# Substitutions in a nanobody against a nucleotidyltransferase domain

The target is a polymerase beta nucleotidyltransferase domain-containing protein from Candidatus Bipolaricaulota.

Target sequence: MIESTPSLLLGPTVRHDGILARALGTAGAREGCSAQRFLADLRAGDPGAHSAFRYALAQEFCTYVSGLGSAFQAVYVYGSTMDGRTRPSSDVDIIAWVERKSDTVESLLWRLNRLLTQGYRTLTGCTSLRSLFDIHLVDNEDVELGRGYGSVIRSVWTAPVCLWRR

Starting nanobody, numbered sequentially: QVQLQESGGGLVQAGGSLRLSCAASGIISDFIIMAWYRQTPGKQRERIAIILSDSFKIYVDSVKGRFTISRDDAKNTMYLQMNSLIPEDTAVYYCNLTRITEDGSKQFWGRGTQVTVSS

Modelled complex:
Amino acid sequence: MIESTPSLLLGPTVRHDGILARALGTAGAREGCSAQRFLADLRAGDPGAHSAFRYALAQEFCTYVSGLGSAFQAVYVYGSTMDGRTRPSSDVDIIAWVERKSDTVESLLWRLNRLLTQGYRTLTGCTSLRSLFDIHLVDNEDVELGRGYGSVIRSVWTAPVCLWRR
Amino acid sequence: QVQLQESGGGLVQAGGSLRLSCAASGIISDFIIMAWYRQTPGKQRERIAIILSDSFKIYVDSVKGRFTISRDDAKNTMYLQMNSLIPEDTAVYYCNLTRITEDGSKQFWGRGTQVTVSS
């Protein structure tokens, strides 16, 4: 178990100016429209826009966790949330693979998710969204032994999409 | 608590320019979205520009190419440079700040500054 000093304020290190803005720009570019038009589509509840924005946010999540050091091995998204039919109230299923689970890592991810959820609700107007990500933490042993969500990573038929790996 | 103070409004001839400022106090640590709104008598307040942090700016079509939103995070101040003004730009301009935390969001408003564009 990695011991850390959780007395650090982790919330202020998550800058709204980087994550949300980059995700909007990336998703808008992929949809072939301006950030203004893309935001308007999001506020109108367009399922394709919501799917694109959520995928871009999952990618920004990867960028954030990759900067936290060597604890993270990979990040995956899975399930039907990636097929362009995401309702505004649906969450994004995430499997985060770490070397070893810890309360510090879980707390950090939970706080980041809450912050992104509130930013998402504010920007899109979607107040029915309760949680942007549904994060499932797995460690090396879970993956090696195929336990819980570790088995999902190993599936040849329904393999999750790997967004980032070390 | 957050307080917002606008300045820079006034009377200007069509084709002229103005620069509005919005100084914010009390902001500490969380996601901040800043925006300019304007309102003409008898109409709903219209958001005309949003700035997410640093370099991401969104404008409504009616001001795109003429107005520029910016912010100086060291001074907690947002700006709106208004060029090529036309009489239809006459309105009260409001500064808006949305503070986002893990627990929710809250909006704060300035008192507004009048911009009048004469023909």

All structures and binding outcomes here are computed predictions, and none is measured experimentally.

## Trial 1: F56S/Y59W

The F56S/Y59W variant is predicted to perform worse than the parent, meaning the best design so far, here the starting nanobody. In CDR2, F56 lies against target A21, L24, G25 and A35, while Y59 grazes target Q36. The variant cannot be placed reliably. Serine plausibly leaves the nonpolar patch uncovered, although the bulkier tryptophan may contribute.

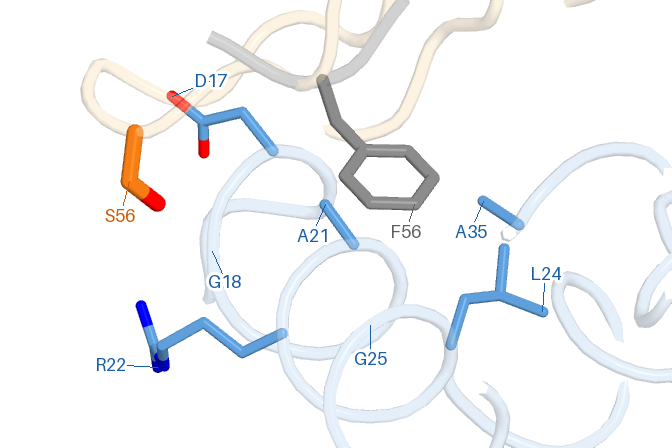
F56S overlaid on the parent's pose near target A21, L24, G25 and A35, with the old side chain gray, the new one orange and target residues blue. Throughout, dashed lines are the polar contacts of just the one model drawn; a bond that most other predictions lack is treated as absent in the text.

## Trial 2: F31Y/D54H/E102Q

In simulations of the complex, F31Y/D54H/E102Q is predicted to bind far less favorably than the parent. Binder F31, in CDR1, rests on target H16, L20 and L115; E102, in CDR3, forms a salt bridge with target R111; D54 has no stable contact. No dependable pose remains. Either adding a hydroxyl beside leucines or neutralizing the glutamate could be responsible.

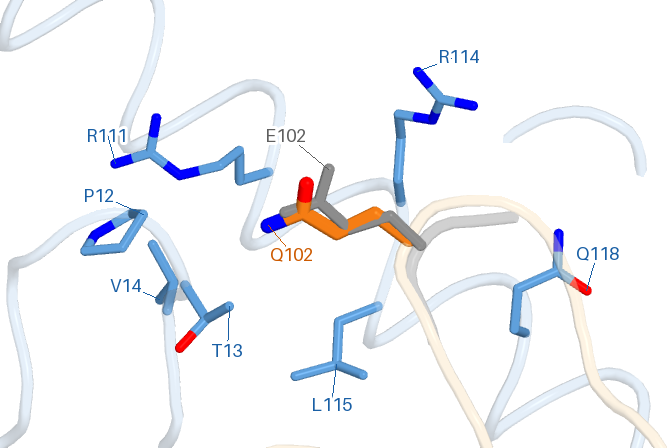
E102Q beside target R111, R114 and L115.

## Trial 3: S53R/G104L

With S53R/G104L, predicted binding drops sharply. Binder S53 makes no lasting contact and G104 only brushes target Q118, so lost contacts do not explain why the variant has no settled pose. The larger side chains may crowd the interface or distort their loops.

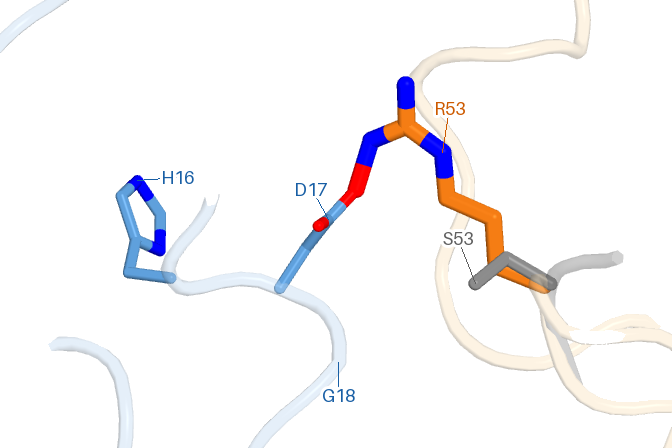
S53R near target H16, D17 and G18.

## Trial 4: L52E/D54N/I58T

With L52E/D54N/I58T in place, the binder is expected to underperform the parent by a wide margin. In CDR2, L52 meets target A21 and I58 meets target Q36, whereas D54 has no regular partner. The variant's placement is uncertain. A carboxylate facing alanine is a likely cost, because it must shed water without gaining a countercharge, but it is not tested alone.

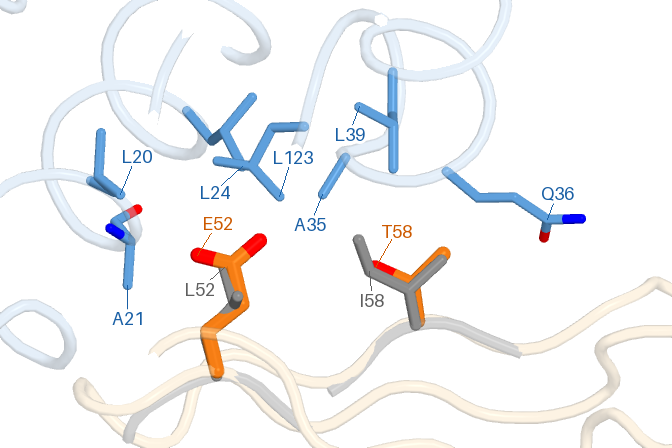
L52E/I58T overlaid on the parent's pose near target A21 and Q36.

## Trial 5: F31L/D103L

F31L/D103L has essentially no effect on predicted binding. The pose shifts, and L31 touches target D17 and L20 without reaching H16 or L115. Binder L103 cannot keep the aspartate's salt bridge to target R114, and binder F56 leaves target G25. The contacts do not explain why these losses are tolerated. The parent is retained.

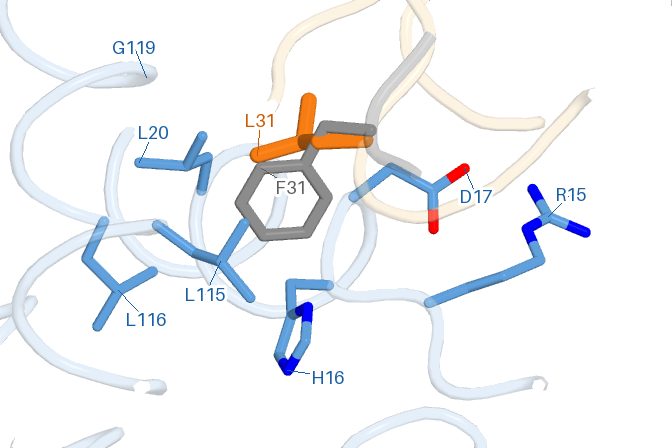
F31L among target H16, D17, L20 and L115.

## Trial 6: L52I/S53G

Carrying L52I/S53G, the binder is improved in predicted binding and becomes the new parent. I52 keeps the contact with target A21, G53 comes lightly against target D17 and A21, and binder I58 now reaches target L39. Removing the serine side chain may let CDR2 settle closer to the helix, though the change in branching at 52 could also matter.

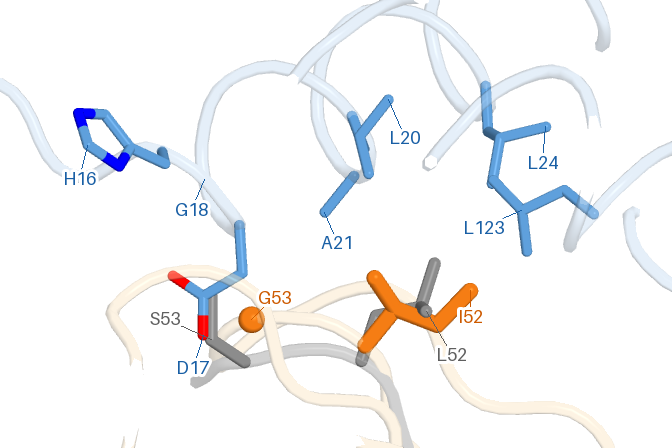
L52I/S53G beside target D17, L20 and A21.

## Trial 7: F31L/R99G

Against the target, F31L/R99G is predicted to perform worse than the parent. Binder F31 spans target H16, D17, L20, L115 and L116, but leucine only skims D17. Neither residue at CDR3 position 99 makes a stable contact. As the pose moves, binder I32 and I33 gain packing while I58 and I100 lose some. Leucine may underfill the site, but it is tolerated in trial 5, so R99G or the altered background may share the cost.

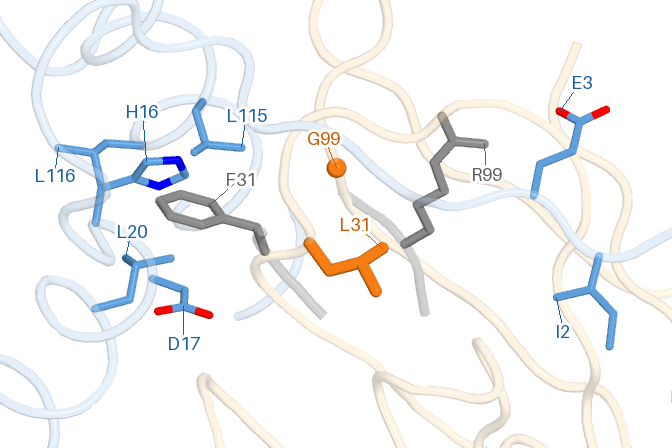
F31L/R99G with target H16, D17, L20 and L115.

## Trial 8: G53D/F56Y/G104P

In the modelled complex, G53D/F56Y/G104P is expected to bind far less favorably than the parent. It finds no reliable orientation, and each substitution offers a possible cause. Binder D53 brings negative charge toward target D17, Y56 adds a hydroxyl at the nonpolar patch around target L24, and P104 constrains CDR3 near target Q118.

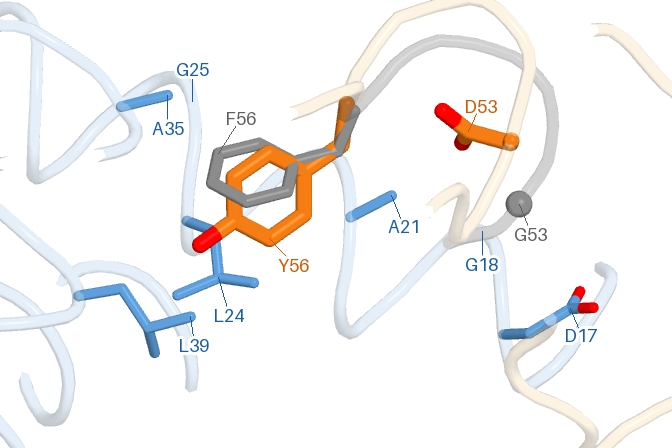
G53D/F56Y overlaid on the parent's pose near target D17, A21 and L24.

## Trial 9: I27F/T101P

With I27F/T101P, computed binding falls steeply. Binder I27 has no persistent contact, and T101 only grazes target L115 and Q118, so the contacts say little about why the pose becomes uncertain. Proline restricts the backbone and may misalign the neighboring I100 and E102, which both engage the target.

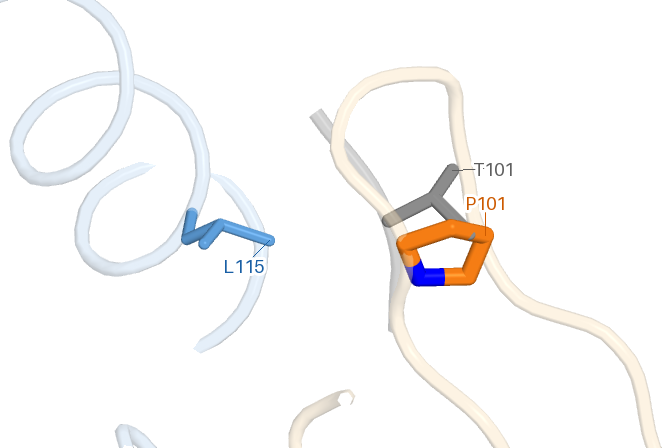
T101P beside target L115.

## Trial 10: I28S/D30N

With I28S/D30N in place, the binder is predicted to outperform the parent, and both substitutions are carried forward. Binder D30 hydrogen-bonds to target H16 and D17, whereas N30 lies against target R15 and hydrogen-bonds there. Binder F31 also reaches target G119, and I32 gains a backbone hydrogen bond to target D17. Position 28 makes no stable contact before or after, yet either substitution could underlie this apparent reseating of CDR1.

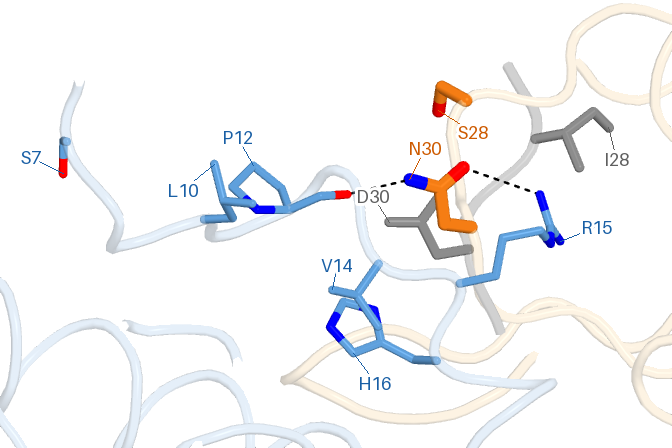
I28S/D30N near target V14, R15 and H16.

## Trial 11: N30V/F31Y

N30V/F31Y is computed to be strongly unfavorable relative to the parent. Valine gives up the hydrogen bonds to target R15, and tyrosine retains target H16, D17 and L20 but loses L115 and G119. The bond from binder I32 to target D17 also disappears, as does the contact of binder E102 with target L115. This suggests a preference for a polar residue at 30, a ring without a hydroxyl at 31, or both.

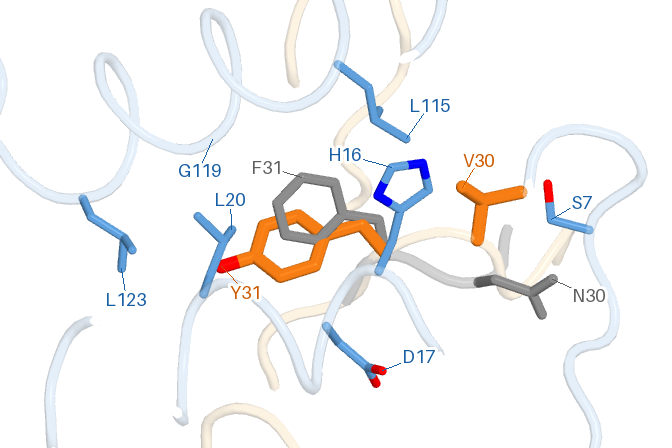
N30V/F31Y among target H16, D17, L20 and L115.

## Trial 12: D103E/S105A

Carrying D103E/S105A, the binder is about unchanged in predicted binding, so the parent stays. E103 loses the salt bridge to target R114, and A105 loses the hydrogen bond to target T122. Binder N30 moves a hydrogen bond from target R15 to H16. These CDR3 interactions appear dispensable, perhaps because water competes well for them.

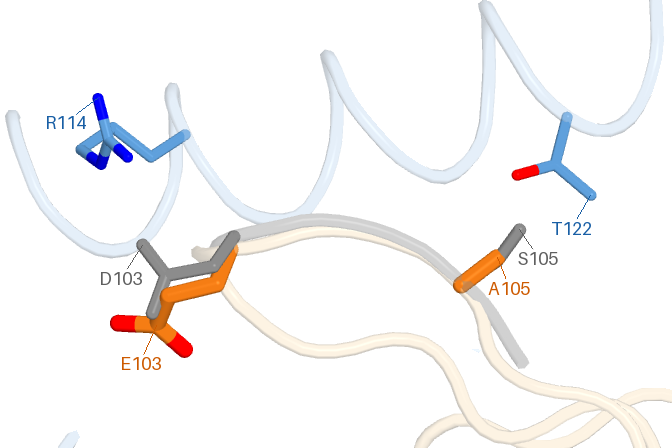
D103E/S105A with target R114 and T122.

## Trial 13: N30D/I100V

The N30D/I100V variant is predicted to perform far worse than the parent. Here D30 holds no stable contact, and binder I32 loses its bond to target D17. The shorter V100 keeps target Q118 and T122 but no longer reaches G119. Glycine leaves a hollow on a helix surface that isoleucine may fill better, although the loosened CDR1 could matter as much.

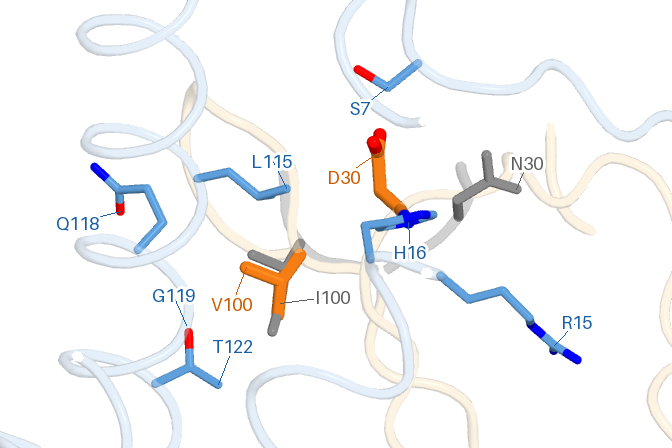
N30D/I100V with target R15, H16, Q118, G119 and T122.

## Trial 14: N30D/I52L/D54E

In simulations, N30D/I52L/D54E is predicted to bind more favorably than the parent, and it becomes the new parent. D30 now rests on target R15 and H16, pairs its backbone with those of H16 and D17, and forms a salt bridge with target R111. Binder L52 covers target D17, L20 and A21 instead of A21 and L123, while E54 has no steady partner. Binder I33 and F56 gain packing, and D103 and S105 lose their polar bonds.

N30D also appears in trial 13, so its value seems to depend on the accompanying residues. No single substitution can take the credit.

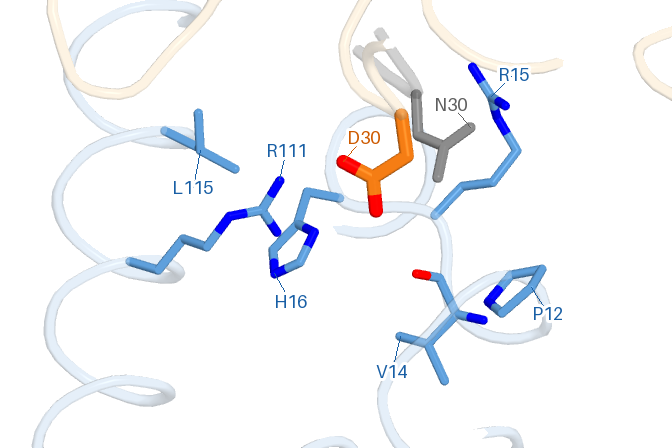
N30D beside target R15, H16 and R111.

## Trial 15: D30I/F56M

With D30I/F56M, predicted binding falls far below the parent's. Isoleucine forfeits the salt bridge to target R111 and the hydrogen bonds to target H16 and D17. Methionine keeps target A21 and L24 but loses A35, L39 and L123, suggesting that a flexible chain covers this patch less well than a ring. Binder D103 regains its salt bridge to target R114, which does not compensate.

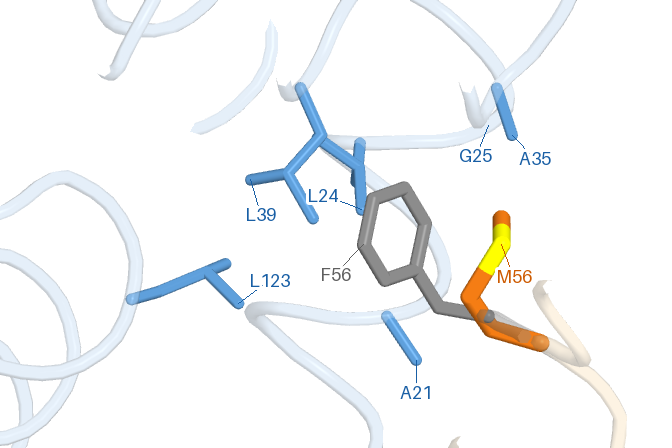
F56M among target A21, L24, A35, L39 and L123.

## Trial 16: F31S/I100T

With F31S/I100T in place, the binder is expected to underperform the parent severely. In the parent, F31 and I100 converge on target G119, with the ring also covering target L20, L115 and L116. The variant yields no trustworthy pose, probably because smaller, polar side chains cannot sustain this hydrophobic cluster.

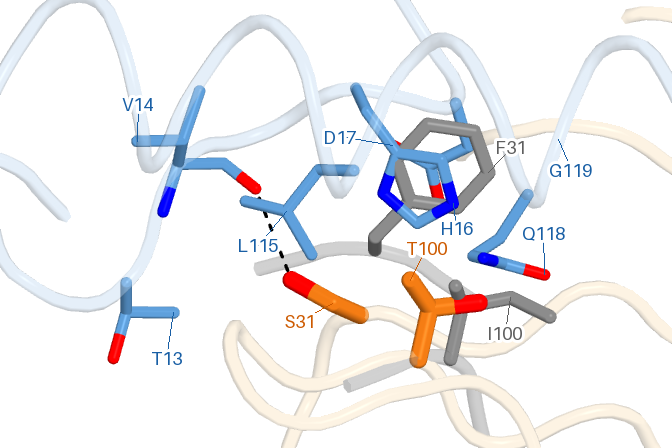
F31S/I100T near target H16, L115, Q118 and G119.

## Trial 17: I32K/I58M

I32K/I58M is predicted to be highly unfavorable compared with the parent. Binder K32 loses the backbone bond to target D17 and puts positive charge near target R15, while binder D30 loses much of its hold on target R15, H16 and D17. Repulsion may be displacing CDR1. M58 keeps target Q36 and L39 but loses A35, a possible further cost.

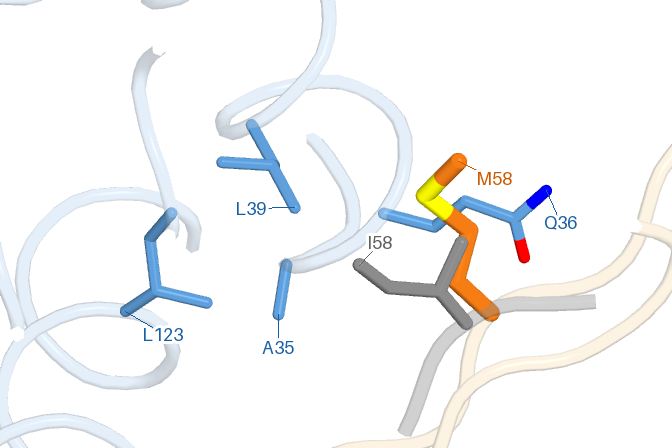
I58M beside target A35, Q36 and L39.

## The resulting design

The best design overall comes from trial 14, and its predicted binding is far better than that of the start. Because positions 30 and 52 return to their original residues, it differs only by I28S/S53G/D54E. None of these is a principal contact in its confidently modelled interface, so they probably act by positioning the loops.

Final sequence: QVQLQESGGGLVQAGGSLRLSCAASGISSDFIIMAWYRQTPGKQRERIAIILGESFKIYVDSVKGRFTISRDDAKNTMYLQMNSLIPEDTAVYYCNLTRITEDGSKQFWGRGTQVTVSS

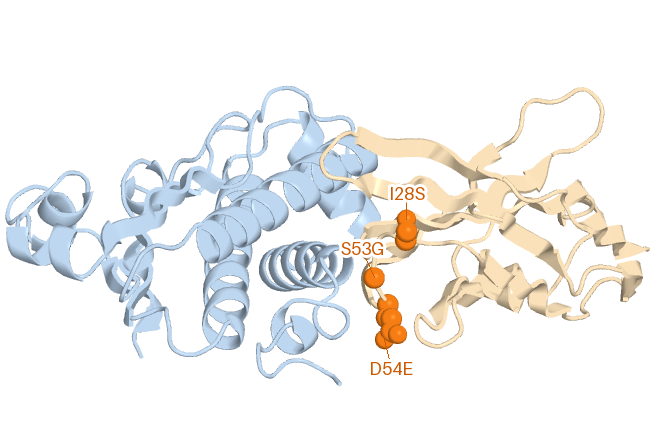
The final complex, with the target pale blue, the binder pale orange and the side chains that differ from the start as orange spheres.

## What the target wants from a binder

The predictions favor hydrophobic side chains that cover the target's helices. Binder F31 bridges target L20 and L115, F56 spans the patch around target L24 and L39, and I100 lies over target G119. Leucine or isoleucine at binder position 52 and isoleucine at 33 and 58 extend this surface.

Around it, they favor polar and acidic partners for the target's arginines. Binder position 30 accepts aspartate or asparagine depending on context, E102 pairs with target R111, and framework D73 pairs with target R15. Target D17 takes a backbone hydrogen bond from binder I32 and a salt bridge from framework R71. Glycine suits binder position 53, while the polar contacts at 103 and 105 appear optional.

The predictions disfavor variants with hydroxyl-bearing replacements at binder positions 31 or 56, shorter residues at 100, nonpolar residues at 30, charges at 32, 52 or 53, or proline in CDR3. Since every trial combines substitutions, each of these preferences remains an inference.